# Fitting a minibinder to Variable large protein

A glycine on one helix of Variable large protein leaves its backbone open to a partner, with no side chain in the way. Beside it runs a surface of small residues, bordered by larger hydrophobic ones. Our 93-residue minibinder starts with its third and fourth helices across this site.

Target sequence: MKVSLSALKKIKHSDAVNVIGTLGTIVESAKAVNSVQEYKGKDKVNKGLSGASKALEIAAVILNILK

Starting binder: SFKRFLRKAADYLERILDAKDNGDDREAKRLLKELLKLIDKYREENADGSVSEPIREFVDELADDVELAIEDPSGFNFNIDIIYHIVIILLQN

This is the structural model for those sequences.
């Protein structure tokens, strides 16, 4: 049995700012999950997630300029 | 131009993700290094302040993220997937 909301993926380009915000929420959720983990390499993963979060923040600024 | 840079970067990122899907970590690492060269060249060409501060900040951040991915190309790198989506979204606007 399969119900797919993923069929709606293609509408993301109609509201680029909302898509960036959604990706930001996904990255924040991943950071929260990673923060409670303990393993070798955790710091590199956190650094990578922070980098992705920063890139999303800057992208939102660029989108506002490029309209 | 920034849009031309983004198109070239998107090509590299797509090929990197394809290489990772095929389990070809050596090729993914090679492509990441090529992408970093593209990024550094763009940074050098625009070091005189010809691009806006947000664009410079984005390109600098992209370089940092690609460098981090080069250190660990074998795993699923969630950051690289996110970066690819950002680049595609920026290209579409």
């Amino acid at each position: 049995m399969k119900v797919s909301l993923s069929a709606l993926k293609k509408i993301k380009h109609s509201d680029a700012v909302n898509v960036i915000g959604t990706l930001g929420t996904i990255v924040e959720s991943a950071k929260a999950v990673n923060s409670v983990q303990e393993y070798k390499g955790k710091d590199k993963v956190n650094k990578g997630l922070s980098g992705a979060s920063k890139a999303l923040e800057i992208a939102a600024v660029i989108l506002n300029i490029l309209k | 131009s920034f849009k031309r840079f983004l198109r070239k970067a998107a090509d590299y990122l797509e090929r990197i993700l394809d290489a990772k899907d095929n389990g070809d970590d050596r090729e993914a690492k090679r492509l990441l290094k090529e992408l970093l060269k593209l990024i550094d060249k763009y940074r050098e060409e625009n070091a005189d302040g010809s691009v806006s501060e947000p664009i410079r900040e984005f390109v600098d951040e992209l370089a940092d993220d690609v460098e981090l991915a080069i250190e660990d190309p074998s795993g699923f790198n969630f950051n690289i997937d996110i970066i690819y989506h950002i680049v595609i979204i920026l290209l579409q606007n």

Every structure and binding outcome here is computed, not measured. Each step edits the reference, meaning the best binder so far, and its edits carry forward only if they improve on it.

## The outskirts and the glycine patch

K8E and S52P change binder residues in the first helix and a loop, neither in lasting contact with the target. Will the target be bound less tightly? No, about as tightly in the prediction. The new residues also stay clear of the target, and the reference stands.

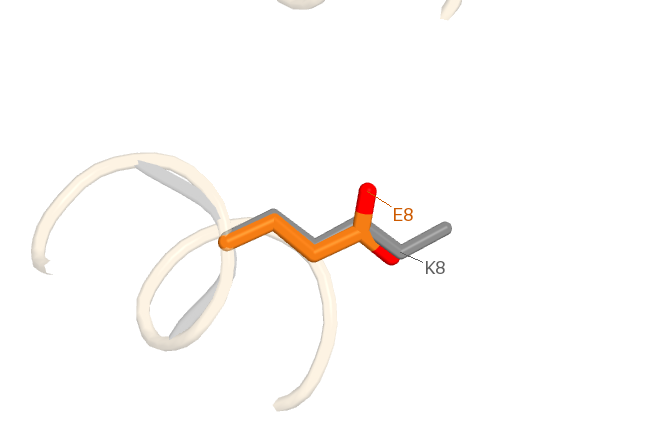
K8E, with the old binder laid onto the new pose, the old side chain gray and the new orange; target residues, blue in other close-ups, are too distant to appear. Only one of the repeated predictions is pictured each time, with dashes for its possible hydrogen bonds; the text counts only contacts that most of the models share.

D65H replaces an aspartate lying against target Gly51, and F76S a loop residue with no regular partner. Is the binder weaker or stronger? Weaker, as modelled. It cannot be placed reliably on the target, so contacts cannot tell us which edit is responsible.

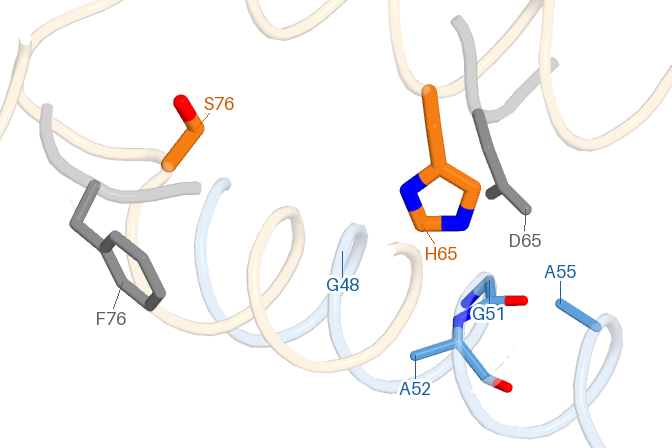
D65H and F76S, with target Gly48, Gly51, Ala52 and Ala55.

N79A removes an asparagine that hydrogen-bonds to the backbone of target Gly48, the exposed glycine, while H85P replaces a histidine grazing target Leu23. Does this bind better? No, predicted binding is about the same. Ala79 still touches target Gly48, and Pro85 meets target Leu8. The hydrogen bond may be dispensable, or the new contact may offset its loss.

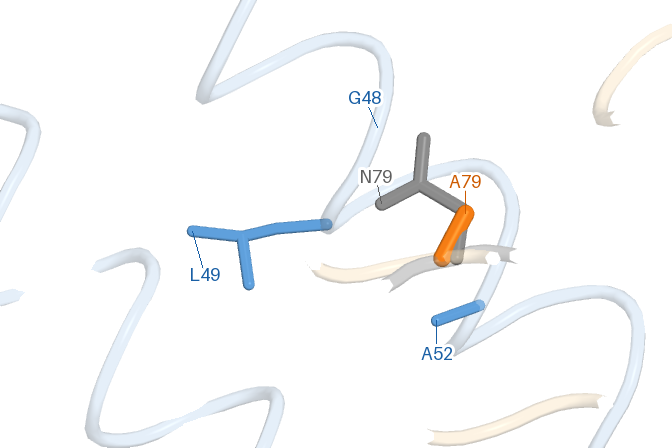
N79A, with target Gly48, Leu49 and Ala52.

E71W replaces a third-helix glutamate that just reaches target Lys44. What is your verdict? Neutral; computed binding is flat. The tryptophan finds no lasting partner, and new contacts elsewhere bring no clear benefit.

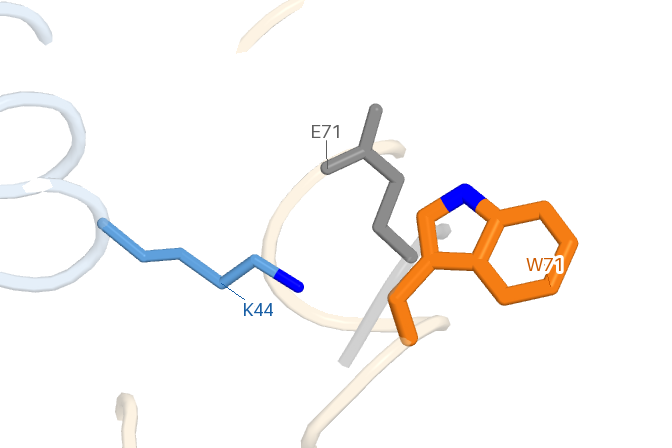
E71W, with target Lys44.

## The fourth helix and the loop before it

Binder Ile89 nestles among target Ala16, Val19, Ile20 and Leu63. Can the I89D variant out-bind the reference? No, it is predicted to fall short. Its placement becomes uncertain, probably because a charged carboxylate is costly to bury among hydrophobic side chains.

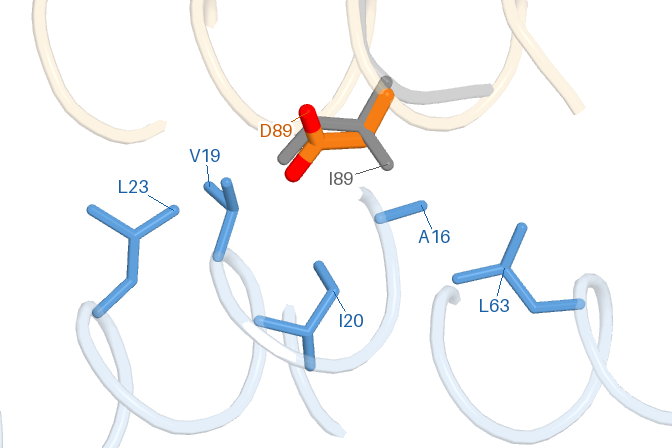
I89D, with target Ala16, Val19, Ile20, Leu23 and Leu63.

G75Q and F76H change loop residues without stable contacts, and N79S replaces the asparagine bonded to target Gly48. Does the set enhance affinity, reduce it or leave it alone? It enhances predicted affinity and becomes the reference.

Gln75 now rests on target Val45, His76 brushes the same area, and Ser79 hydrogen-bonds to the backbone of target Gly48 and Leu49. Binder Phe78 also gains target Val27 and Ala30. The shorter serine may let this region settle closer, though no edit can be credited alone.

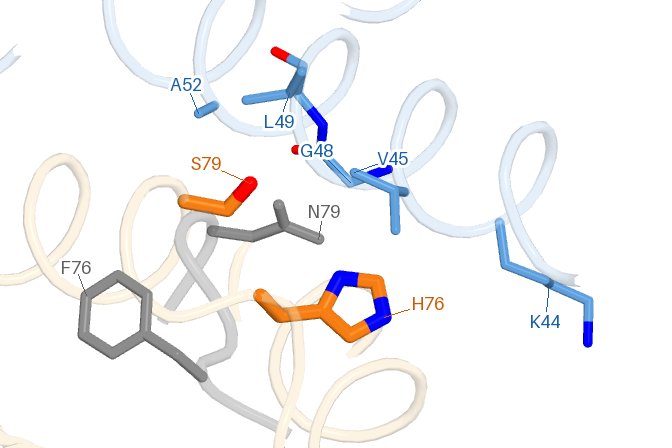
N79S and F76H, with target Lys44, Val45, Gly48 and Leu49.

Next come N77L, I82E and H85L. Binder Asn77 has no regular partner, Ile82 touches target Leu8, Val27, Ala52 and Leu56, and His85 bonds to the backbone of target Leu8 and Lys9. Will the target be held less tightly? Yes, far less in the prediction. No dependable arrangement emerges. A charge in Ile82's hydrophobic seat is a likely cause, and leucine also cannot make histidine's side-chain hydrogen bonds.

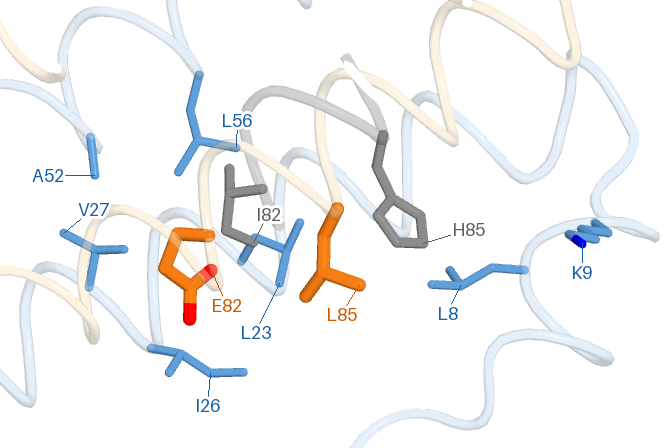
I82E and H85L, with target Leu8, Lys9, Val27, Ala52 and Leu56.

## The glycine and alanine surface

D65N removes the charge beside target Gly51, and I83F enlarges a fourth-helix residue that has no lasting contact. Weaker or stronger? Stronger, as computed, and both edits join the reference.

Asn65 hydrogen-bonds to the backbone of target Gly48, while binder Ser79 gives up its bond there. Phe83 covers target Gly51, Ala52 and Ala55, as binder Glu61 leaves that patch. Such small residues plausibly make room for a flat ring, but the two edits' contributions are not separated.

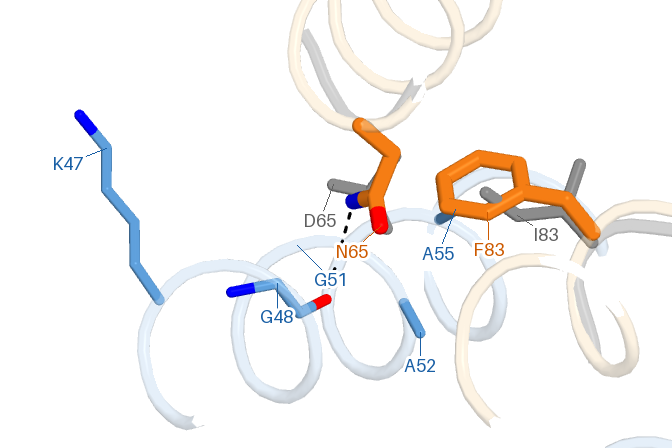
D65N and I83F, with target Gly48, Gly51, Ala52 and Ala55.

N65Y and F83Y put tyrosines in place of that bonding asparagine and covering ring. Does the binder do better? No, predicted binding is far worse. Tyr65 only skims target Gly48, losing the hydrogen bond, while Tyr83 keeps both alanine contacts and bonds to the backbone of target Gly51. The lost bond, or crowding by the larger side chains, may outweigh that gain.

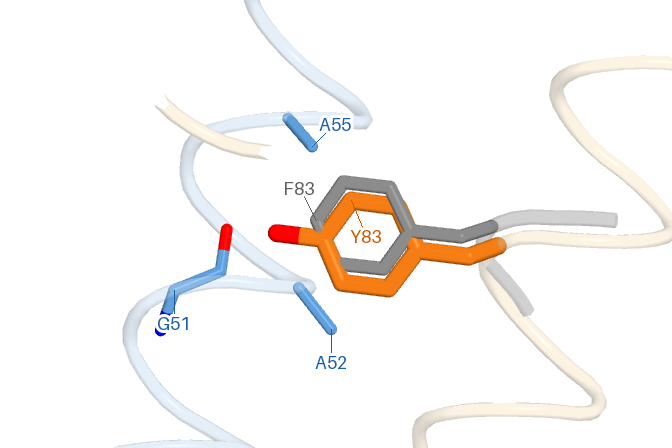
F83Y, with target Gly51, Ala52 and Ala55.

## The binder's tip and the hydrophobic face

N93I changes the binder's terminal asparagine, which leans on target Leu63. How would you judge it? Favourable; predicted binding rises, and this becomes the reference. Ile93 touches target Leu63 and Leu66, and its backbone hydrogen-bonds to target Lys10. A hydrophobic side chain probably suits those leucines better than an amide. Elsewhere, binder Ala10 and Tyr84 gain contacts with the target's N-terminal loop.

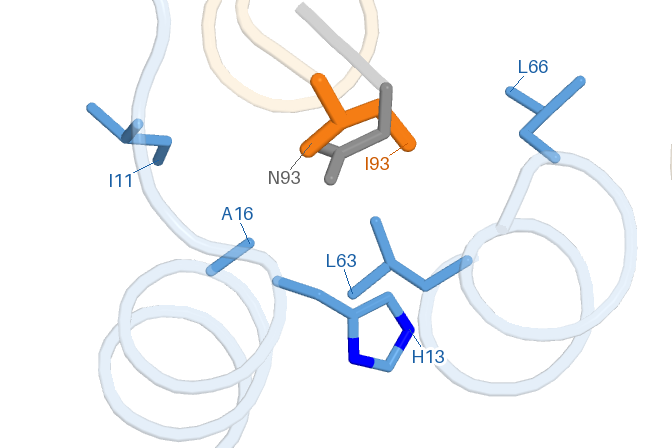
N93I, with target Ile11, Leu63 and Leu66.

Q75M alters the contact with target Val45, and I82Y replaces the isoleucine against target Val27, Ala52 and Leu56. Can this pair out-bind the reference? No, it falls far short in the prediction. Met75 makes only glancing contact, while Tyr82 reaches target Leu23, Ile26 and Leu49 but leaves Leu56. The ring may be too bulky, since binder Phe78 also loses target Val27.

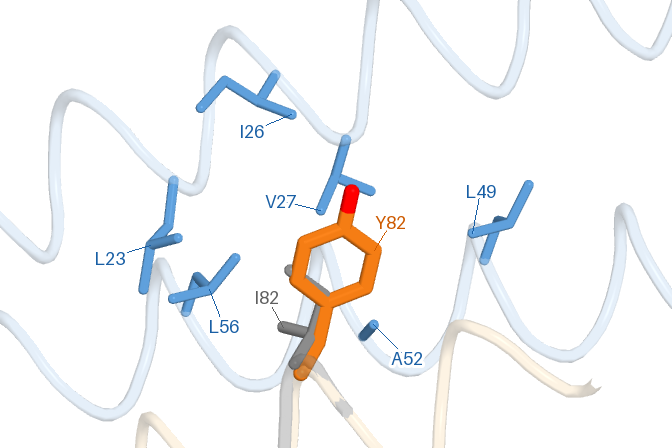
I82Y, with target Leu23, Ile26, Val27, Leu49, Ala52 and Leu56.

Now take H85I, Q92H and I93N. Binder His85 grazes target Leu23, Gln92 touches target Leu8 and hydrogen-bonds to the backbone of Lys9 and Ile11, and Ile93 meets target Leu63 and Leu66. Enhancing, reducing or neutral? Predicted affinity is greatly reduced. Ile85 touches target Val3 and Leu23, but His92 loses the hydrogen bonds and Asn93 keeps only target Leu63. Undoing N93I probably explains part of the drop.

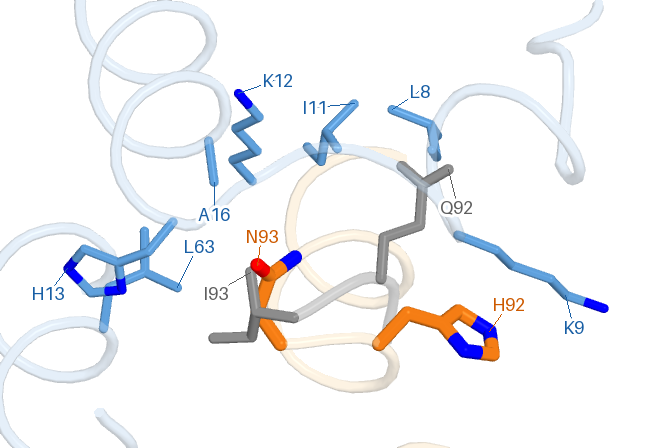
I93N and Q92H, with target Leu8, Lys9, Ile11 and Leu63.

Q75M, I82W and H85D change the residues facing target Val45, Val27 and Leu23, respectively. Will the grip loosen? Yes, predicted binding is much weaker. The binder has no trustworthy placement, so contacts offer no explanation, although an oversized ring at position 82 would fit the tyrosine result.

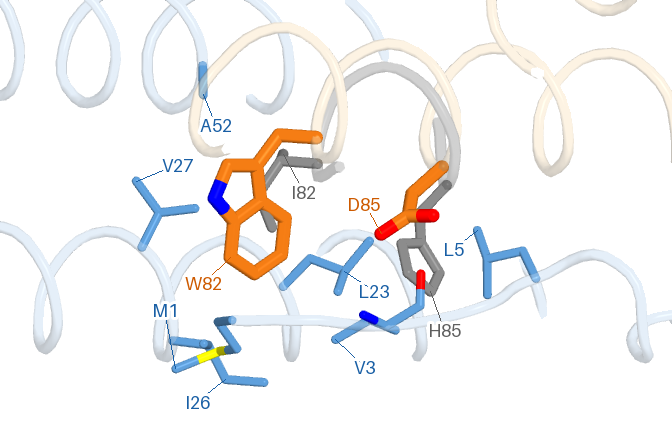
I82W and H85D, with target Val3, Leu23, Ile26, Val27 and Ala52.

## The target's N-terminal loop and neighbouring helices

D81L changes a residue without a regular partner, H85Q the histidine near target Leu23, and Q92I the glutamine bonded to the target's loop. Weaker or stronger? Far weaker, as modelled. The complex is too uncertain to read contacts from, though losing Gln92's amide may contribute.

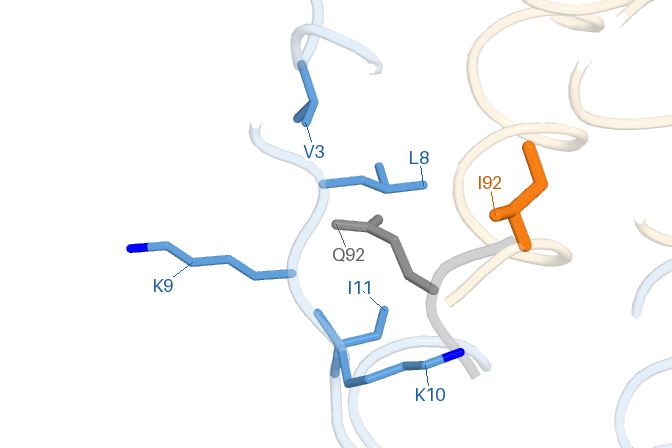
Q92I, with the variant laid onto the earlier design's pose beside target Leu8, Lys9, Lys10 and Ile11.

Now Q92I replaces that same glutamine alongside F2Y, which alters a first-helix contact with target Ile62. Does this bind better than the reference? No, the prediction is worse. Ile92 still touches target Leu8 and Ile11 but makes no hydrogen bonds to the loop, and Tyr2 hardly reaches target Ile62. Hydrophobic contact alone seems insufficient at position 92, although F2Y may share the blame.

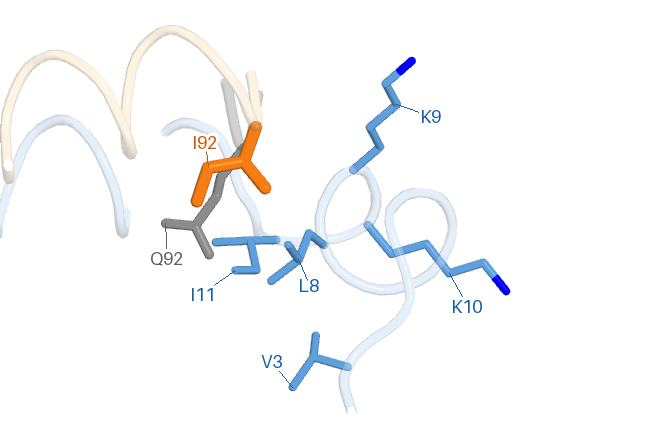
Q92I, with target Val3, Leu8, Lys9, Lys10 and Ile11.

Consider I55V, F58Y and I89W. Binder Ile55 and Phe58 both touch target Ile62, while Ile89 sits against target Ala16, Val19 and Ile20. Your verdict? Unfavourable; computed binding falls sharply. Val55 only grazes target Ile62, Tyr58 loses it, and Trp89 spreads to target His13 and Leu23. Looser packing and a wedging tryptophan are both plausible causes.

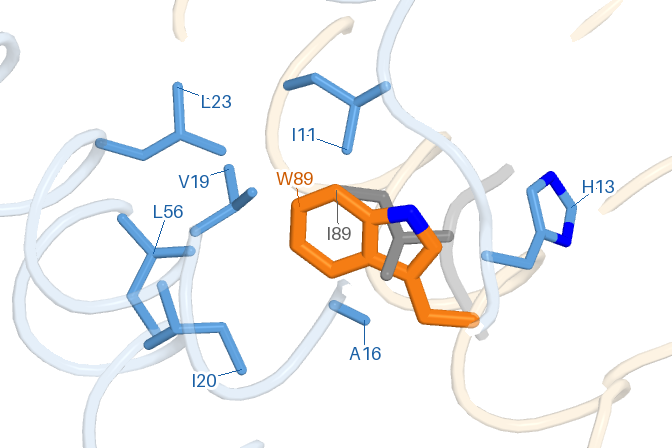
I89W, with target His13, Ala16, Val19, Ile20 and Leu23.

## The whole interface

The best design is the reference established by N93I, which also carries D65N, G75Q, F76H, N79S and I83F. It is predicted to bind far better than the start, with a confidently modelled interface.

Final binder: SFKRFLRKAADYLERILDAKDNGDDREAKRLLKELLKLIDKYREENADGSVSEPIREFVDELADNVELAIEDPSQHNFSIDIFYHIVIILLQI

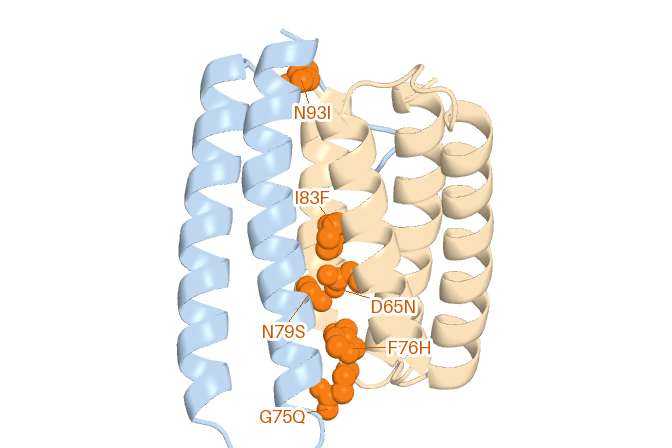
The final complex, with the target pale blue, the binder pale orange and side chains that differ from the start as orange spheres.

The predictions favor a hydrophobic binder face built from Phe78, Ile82, Ile86, Ile89 and Leu90, with Ile55 and Phe58 against target Ile62. Isoleucine at position 93, the one gain traced to a single edit, extends that face to target Leu66. As groups, they favor Gln75, His76 and a small Ser79 near target Val45 and Leu49, and Phe83 over the glycine and alanine surface with Asn65 bonding to target Gly48. They also favor keeping Gln92's amide against the backbone of the target's loop.

They argue most directly against aspartate at binder position 89. Combined edits also suggest avoiding charge at 82, large rings at 82 or 89, and paired tyrosines at 65 and 83.